# Replacements at a nanobody interface with a bacterial cassette protein

A tryptophan on a loop of the target, a bacterial putative integron gene cassette protein, sat amid framework and CDR3 side chains of the starting nanobody. All structures and binding effects described here were inferred by computation, and none was observed experimentally.

Target sequence: MPAVSVQITRYVDDHFPGFVECVIVDALGATHTFVEKVPVVSAESLSAASTYPCSGEIECEICREWQDAEGLAFSNVRIESPWGVESTSGEAEFTVSSSQLRHAGPCV

Starting nanobody: EVQLVESGGGLVQAGGSLRLFCAASGFIPDDDYAAWLRQAPGKRREWVALIDSDGETDYADSVKDRFTISRDNAKNTVSLQMNSLKPEDTAIYFCARIFSDLSTLWGQGTQVTVSS

Computed backbone of the complex, before any changes:
């Protein structure tokens, strides 16, 4: 399953299993914020006492890949699959630099 | 390749019960978390239940007190007991297991249909 890099910015809720605020930066430099359970985005046992920001990732579906005229690689990703995640503004599909992805292949 | 396999889905009348099971097709290491999620037609996939390796659990508010997640460590299976089923519980139910390196296994899902 492919995954897109996120920045974990703060700990927000200690209700089991713990919840954190995350940010995805899209290819235009815009930030997209979401809140998720720690085990979904981090291999670390994060808590309120952990250091923020820190690195994480979320599994996603890669819907399209391309290169621009300069050869820079881009991907359209959907974070709604598999975890049912969307940003706080209700968006779940983004264009990112392909360098932000841990790959497994495109969606069909 | 190892896959998770869900079973126990089907058609049931409102007020009825079902028990879902999640087993691996082969050897898997011990998971840190196991979960059930569900997806109704036209809806976003949603969390249903979560259990960690110590047996601590959490449930979606919509299923709390009706559904119970449990694990059988001897058989390395995870189950979801679903009681007092409602038509709103109609969905494909997916099992997930999360390992210490953040890798995840997913099942293909099992259909649950609750008729009025």
């Amino acid at each position: 399953m492919p995954a897109v890099s996120v920045q974990i910015t703060r700990y927000v809720d200690d209700h089991f299993p713990g919840f954190v605020e995350c940010v995805i930066v899209d290819a235009l430099g815009a930030t997209h914020t979401f809140v998720e359970k720690v085990p979904v985005v981090s291999a670390e046992s994060l808590s309120a006492a952990s250091t923020y920001p820190c690195s994480g990732e979320i599994e996603c579906e890669i819907c399209r890949e391309w290169q621009d005229a300069e050869g820079l690689a881009f991907s359209n990703v959907r974070i709604e699959s598999p975890w049912g995640v969307e940003s706080t503004s209700g968006e779940a599909e983004f264009t990112v630099s392909s360098s932000q992805l841990r790959h497994a292949g495109p969606c069909v | 390749e190892v896959q998770l396999v869900e079973s126990g889905g089907g058609l049931v009348q409102a007020g009825g019960s079902l028990r879902l099971f999640c087993a691996a097709s082969g050897f898997i290491p011990d998971d840190d978390y196991a979960a059930w999620l569900r997806q109704a037609p036209g809806k976003r996939r949603e969390w249903v239940a979560l259990i960690d390796s110590d047996g601590e659990t959490d449930y979606a508010d919509s299923v709390k007190d009706r559904f119970t997640i449990s694990r059988d460590n001897a058989k390395n299976t995870v189950s979801l007991q679903m009681n007092s089923l409602k038509p709103e519980d109609t969905a494909i139910y997916f099992c997930a297991r999360i390992f210490s390196d953040l890798s995840t296994l997913w099942g293909q899902g099992t259909q649950v249909t609750v008729s009025s």

Numbering is sequential along each chain and follows no antibody scheme. That tryptophan, target Trp83, met binder Leu37, Trp47, Ala96, Ile98, Thr104 and Trp106. A second aromatic loop residue, target Phe16, met binder Tyr33 in CDR1 and Leu50, Asp52, Glu56 and Asp58 in CDR2. Each step applied replacements to the incumbent, the best design so far, and was compared with it.

## Step 1: D52E, I98V, L102I

The combination was predicted to be very harmful, leaving no reliable pose. Binder Asp52 had lain against target Phe16, Ile98 against Trp83, and Leu102 along Val41, Ser42, Ala43 and Glu57. Each replacement was chemically conservative, but their effects could not be separated here.

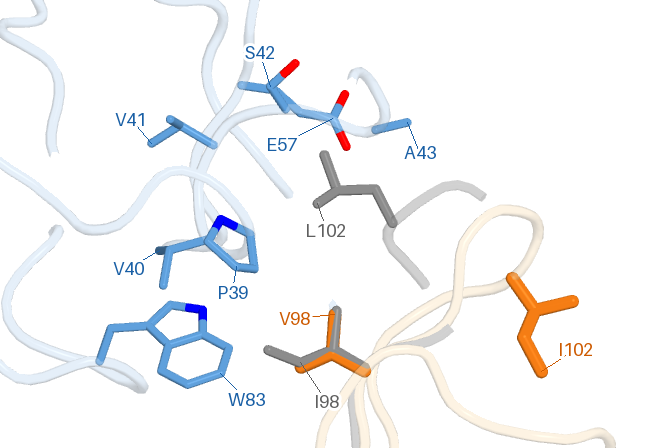
L102I and I98V near target Val41, Ala43 and Trp83, with old side chains gray, new ones orange and target residues blue. The close-ups each come from a single predicted structure, whose polar contacts are dashed; only those that persist from model to model count as bonds in the text.

## Step 2: Y33L, E56Y, D101E

The calculation strongly disfavored this set and found no credible placement. Binder Tyr33 had spanned target Phe16, Pro17 and Pro39, while Glu56 met Phe16 and Asp101 grazed Ala43. Aromatic rings stack well against prolines, so leucine may have been a poor substitute.

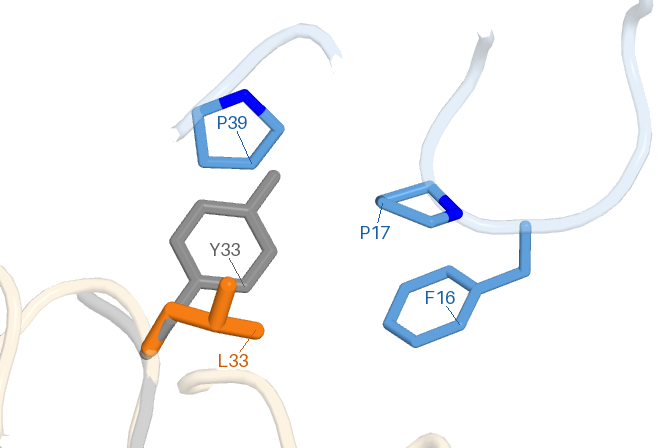
Y33L with target Phe16, Pro17 and Pro39.

## Step 3: D52I, T57V, D58M

A large predicted loss followed, with the pose unresolved. These replacements made CDR2 more hydrophobic around target Phe16, which binder Thr57 had only brushed. Methionine could not be expected to reproduce the hydrogen bond from binder Asp58 to target His15.

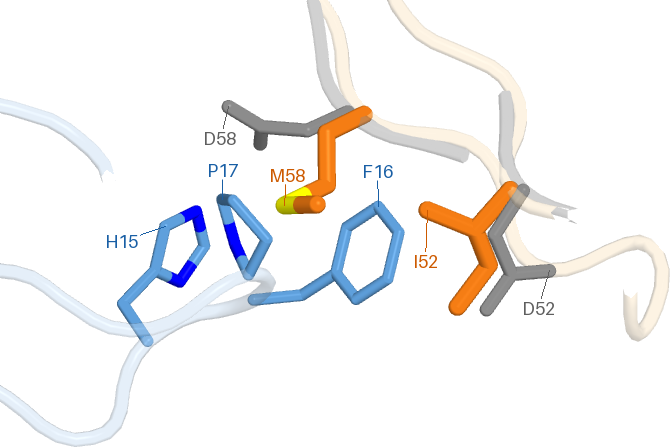
D58M and D52I with target His15, Phe16 and Pro17.

## Step 4: I98V, S100T, L102I

These CDR3 replacements were predicted to be harmless but brought no gain, so the starting design remained the incumbent. Binder Val98 kept target Trp83 and reached Pro39, Thr100 grazed Ala43 as serine had, and Ile102 made no steady contact. Binder Leu50 also lost target Lys37. Since I98V and L102I were tolerated here, D52E became the likeliest cause of the loss in step 1.

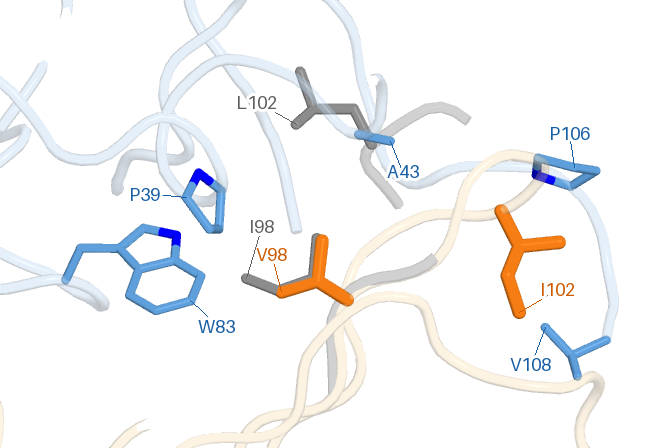
L102I and I98V with target Pro39, Ala43 and Trp83.

## Step 5: L50W, E56M, I98K

This set was computed to be unfavorable. Binder Trp50 gave up target Pro17 but reached Pro39, Val40 and Trp83, Met56 stayed on Phe16, and Lys98 gained a salt bridge to Glu59. However, binder Trp47 lost target Val40 and Trp83, and Tyr33 lost Pro17. The larger side chains may have displaced existing packing.

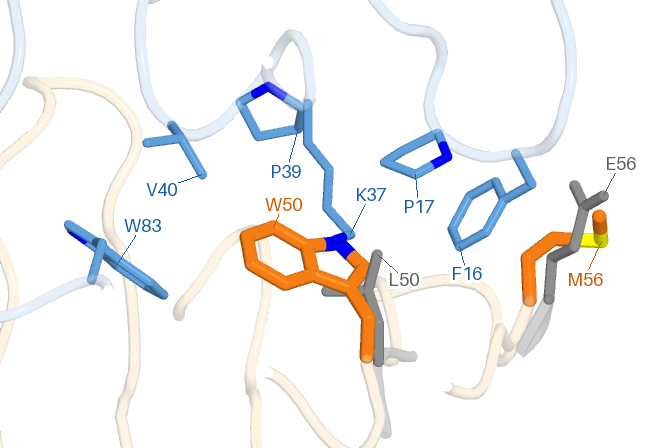
L50W and E56M with target Phe16, Lys37, Val40 and Trp83.

## Step 6: Y33T, D52Y, D58Y

The predicted harm was severe, and no dependable pose emerged. The binder lost the ring that had covered target Pro17 and Pro39, while both its aspartates beside Phe16 became bulky tyrosines. Crowding or a lost bond to target His15 could also have contributed.

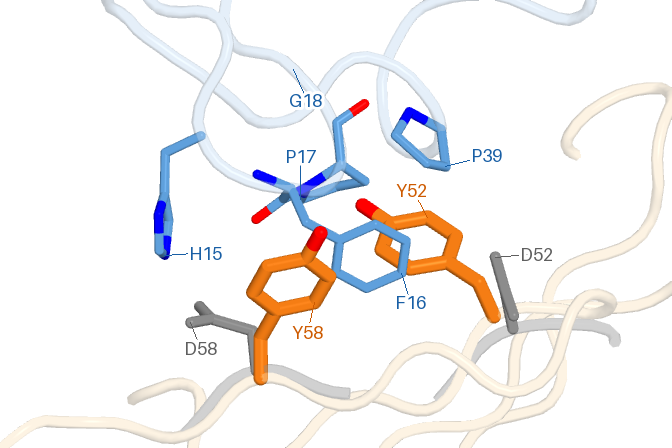
D58Y and D52Y with target His15, Phe16 and Pro17.

## Step 7: I98A

On its own, I98A produced a large predicted loss and left the pose uncertain. Binder Ile98 had rested on target Trp83. Valine had been tolerated in step 4, so a methyl group was probably too small to support that packing.

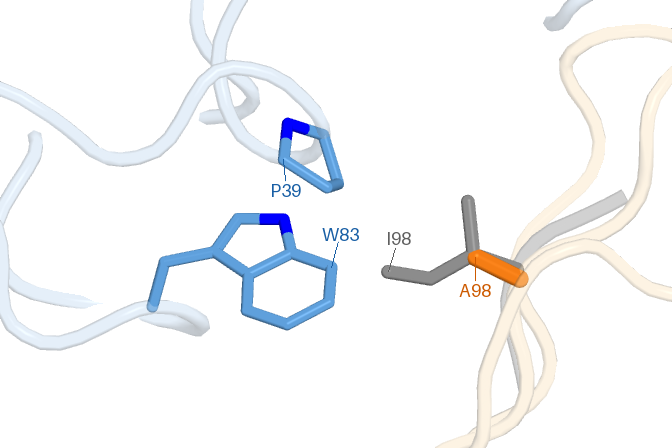
I98A with target Pro39 and Trp83.

## Step 8: L50W, S100Y, T104S

The calculation heavily disfavored these replacements. Binder Trp50 left target Phe16 and Pro17 for Pro39, Val40 and Trp83, and Tyr100 still only brushed Ala43. Binder Ser104 traded packing on target Trp83 for a hydrogen bond to Glu59. Framework packing on target Val40, Pro82 and Gly84 fell away. Both Trp50 variants had cost binder Trp47 its contact with target Val40, suggesting competition for space.

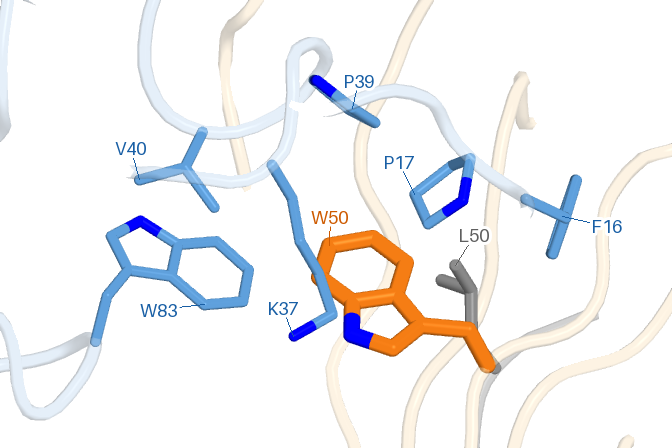
L50W with target Phe16, Pro17, Val40 and Trp83.

## Step 9: D52V, E56V, S100I

This trio was computed to be highly unfavorable, without a trustworthy pose. Valines replaced binder acids lying against target Phe16, and isoleucine replaced the serine near Ala43. Proximity to an aromatic ring was apparently no guarantee that hydrophobic side chains would suit.

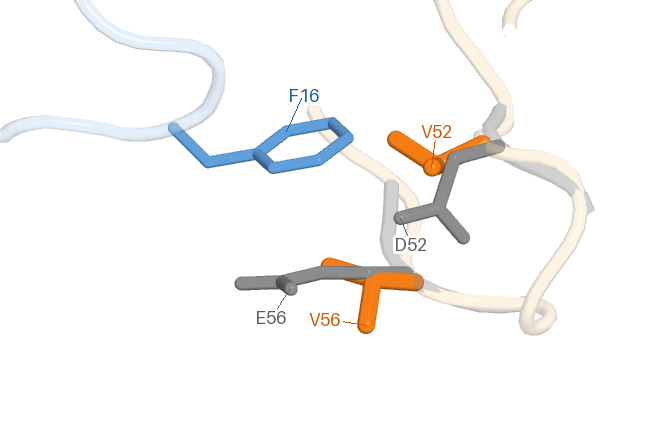
D52V and E56V with target Phe16.

## Step 10: Y33K, D52N, T57V

The result was a steep predicted loss with no settled placement. Lysine put a charge where binder Tyr33 had covered nonpolar target Phe16, Pro17 and Pro39. Asparagine removed the charge of binder Asp52, and valine the hydroxyl of Thr57, both near target Phe16. No single cause could be assigned.

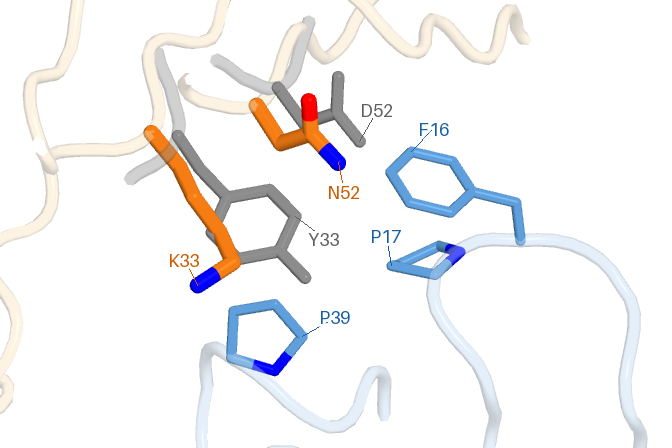
Y33K and D52N with target Phe16, Pro17 and Pro39.

## Step 11: T57M, D58T, I98G

Predicted binding suffered greatly, and the pose was again undetermined. Glycine left no side chain for target Trp83, which, given I98A, may have been enough. The binder also lost the carboxylate beside target His15 and gained a methionine at a position marginal to Phe16.

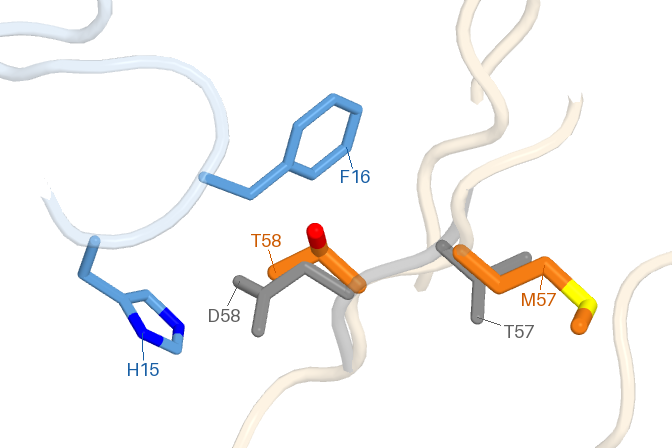
D58T and T57M with target His15 and Phe16.

## Step 12: Y33F, L50M, I98N

These replacements were predicted to be very harmful. Binder Met50 preserved leucine's contacts, but Phe33 kept only target Pro39, and Asn98 merely skimmed Pro39 and Trp83. Binder Trp106 lost its hydrogen bond to target Glu59. A polar amide was plausibly a poor match for the indole of target Trp83.

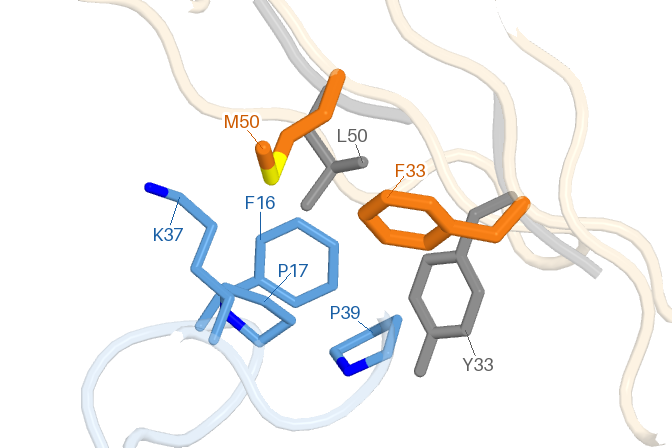
L50M and Y33F with target Phe16, Pro17, Lys37 and Pro39.

## Step 13: E56R, T57I, L102M

The calculation favored this set, which became the incumbent. Binder Arg56 lay on target Phe16, Ile57 grazed it, and Met102 kept leucine's partners. Binder Tyr33 lost target Pro17, Arg45 its packing on Pro82, and Trp106 its bond to Glu59. The contacts did not explain the gain, although arginine can interact favorably with an aromatic face and might have suited this acidic target.

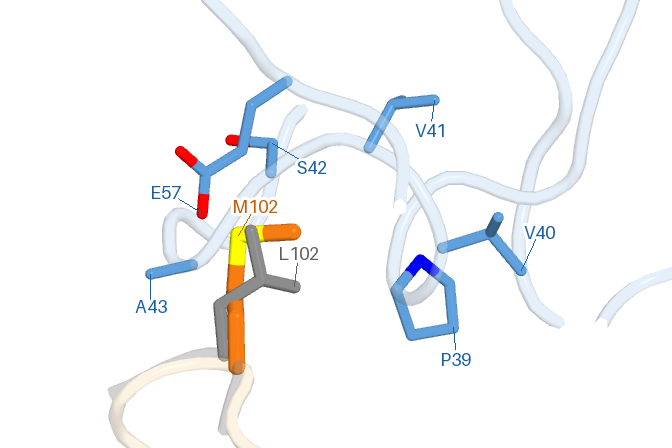
L102M with target Val41, Ser42, Ala43 and Glu57.

## Step 14: Y33F, D52G, I98M

A predicted loss resulted. Binder Phe33 added target Pro17 to tyrosine's contacts and Met98 stayed on Trp83, but Gly52 nearly lost Phe16. Binder Thr104 also stopped packing against target Glu59. Removing the Asp52 side chain was one possible cause, though it was not isolated.

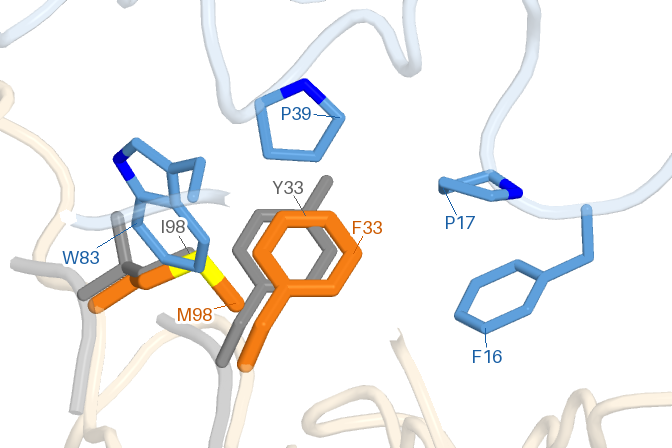
Y33F and I98M with target Phe16, Pro17, Pro39 and Trp83.

## Step 15: I57T, S100P, M102G

The combination was computed to be neutral and was not kept. Binder Gly102 gave up methionine's packing along target Val41, Ser42, Ala43 and Glu57, while Ile98 gained Pro39. Binder positions 57 and 100 stayed marginal. As in step 4, side-chain packing at binder position 102 appeared dispensable.

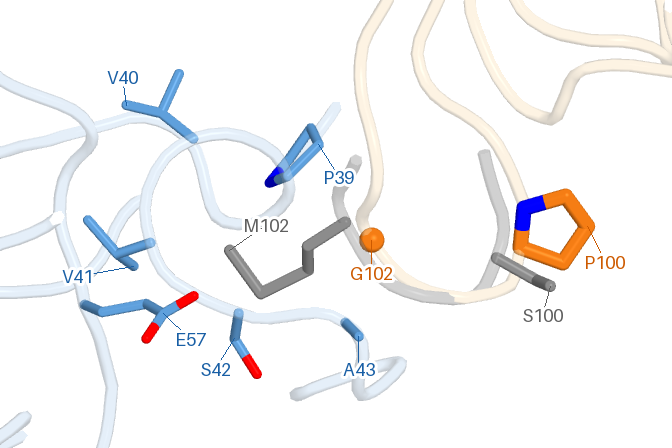
M102G and S100P with target Val41, Ser42, Ala43 and Glu57.

## Step 16: S100A, M102S, T104S

These smaller side chains were predicted to be helpful and were carried forward. Binder Ser102 hydrogen-bonded to the backbone of target Pro39 and packed on Ala43, which Ala100 only brushed. Binder Ser104 kept threonine's hydrogen bond to target Glu59 and its Trp83 contact, adding a bond to Glu59 through its own backbone. Binder Ile98 reached target Pro39. The new polar contacts may have outweighed the lost packing, although T104S had also been part of the loss in step 8.

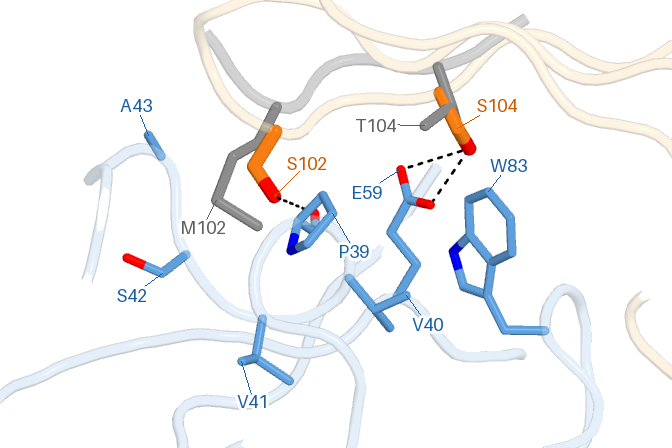
M102S and T104S with target Pro39, Ala43, Glu59 and Trp83.

## Step 17: D32A

D32A alone gave a predicted gain and was kept. Neither residue at this CDR1 position touched the target steadily. Elsewhere, binder Asp58 gained a salt bridge to target Lys37, Ser102 bonded to the Val40 backbone and shifted its packing from Ala43 to Ser42, and Ala96 lost Trp83. The effect was presumably indirect, through loop shape or reduced repulsion from the acidic target.

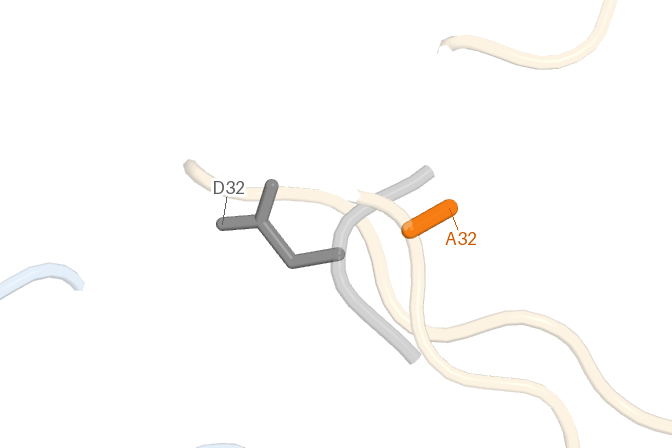
D32A, with no target residue close enough to be drawn.

## The resulting design

The best design carried D32A, E56R, T57I, S100A, L102S and T104S relative to the start. It was computed to be far more favorable, with a confidently modelled interface.

Final nanobody: EVQLVESGGGLVQAGGSLRLFCAASGFIPDDAYAAWLRQAPGKRREWVALIDSDGRIDYADSVKDRFTISRDNAKNTVSLQMNSLKPEDTAIYFCARIFADSSSLWGQGTQVTVSS

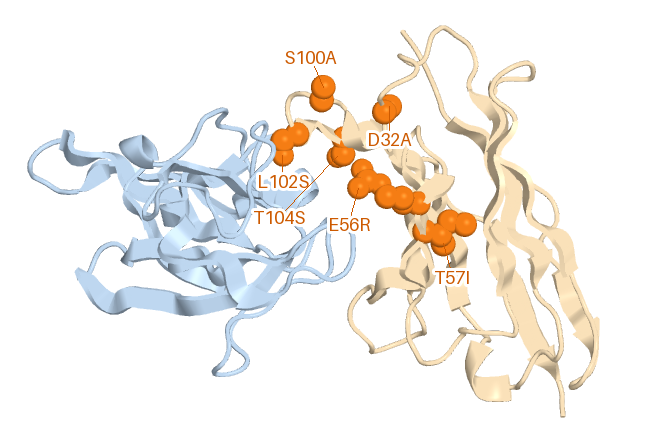
The final complex, with the target pale blue, the binder pale orange and side chains that differ from the start as orange spheres.

## What this target wants from a binder

Around target Trp83, the predictions favored a branched aliphatic side chain at binder position 98, isoleucine or perhaps valine, alongside framework Leu37, Trp47 and Trp106. Nearby, binder Arg44 paired with target Glu86 and Arg45 bonded to the Pro82 backbone. These framework residues were never varied.

Around target Phe16, the predictions favored keeping binder Tyr33, Leu50, Asp52 and Asp58, the last engaging target His15 and Lys37. Every variant altering one of them fared worse, though always with other replacements present. Arginine was accommodated at binder position 56.

In CDR3, the favored design used small hydroxyl side chains: binder Ser102 against the backbone of target Pro39, Val40 and Ser42, and Ser104 against target Glu59. Binder positions 57 and 100 made little contact and accepted several residues.

The clearest things to avoid, by these predictions, were shrinking binder Ile98 to alanine and retaining aspartate at position 32. Tryptophan at position 50 and added hydrophobic bulk in place of the CDR2 aspartates were also disfavored, on evidence from combined replacements.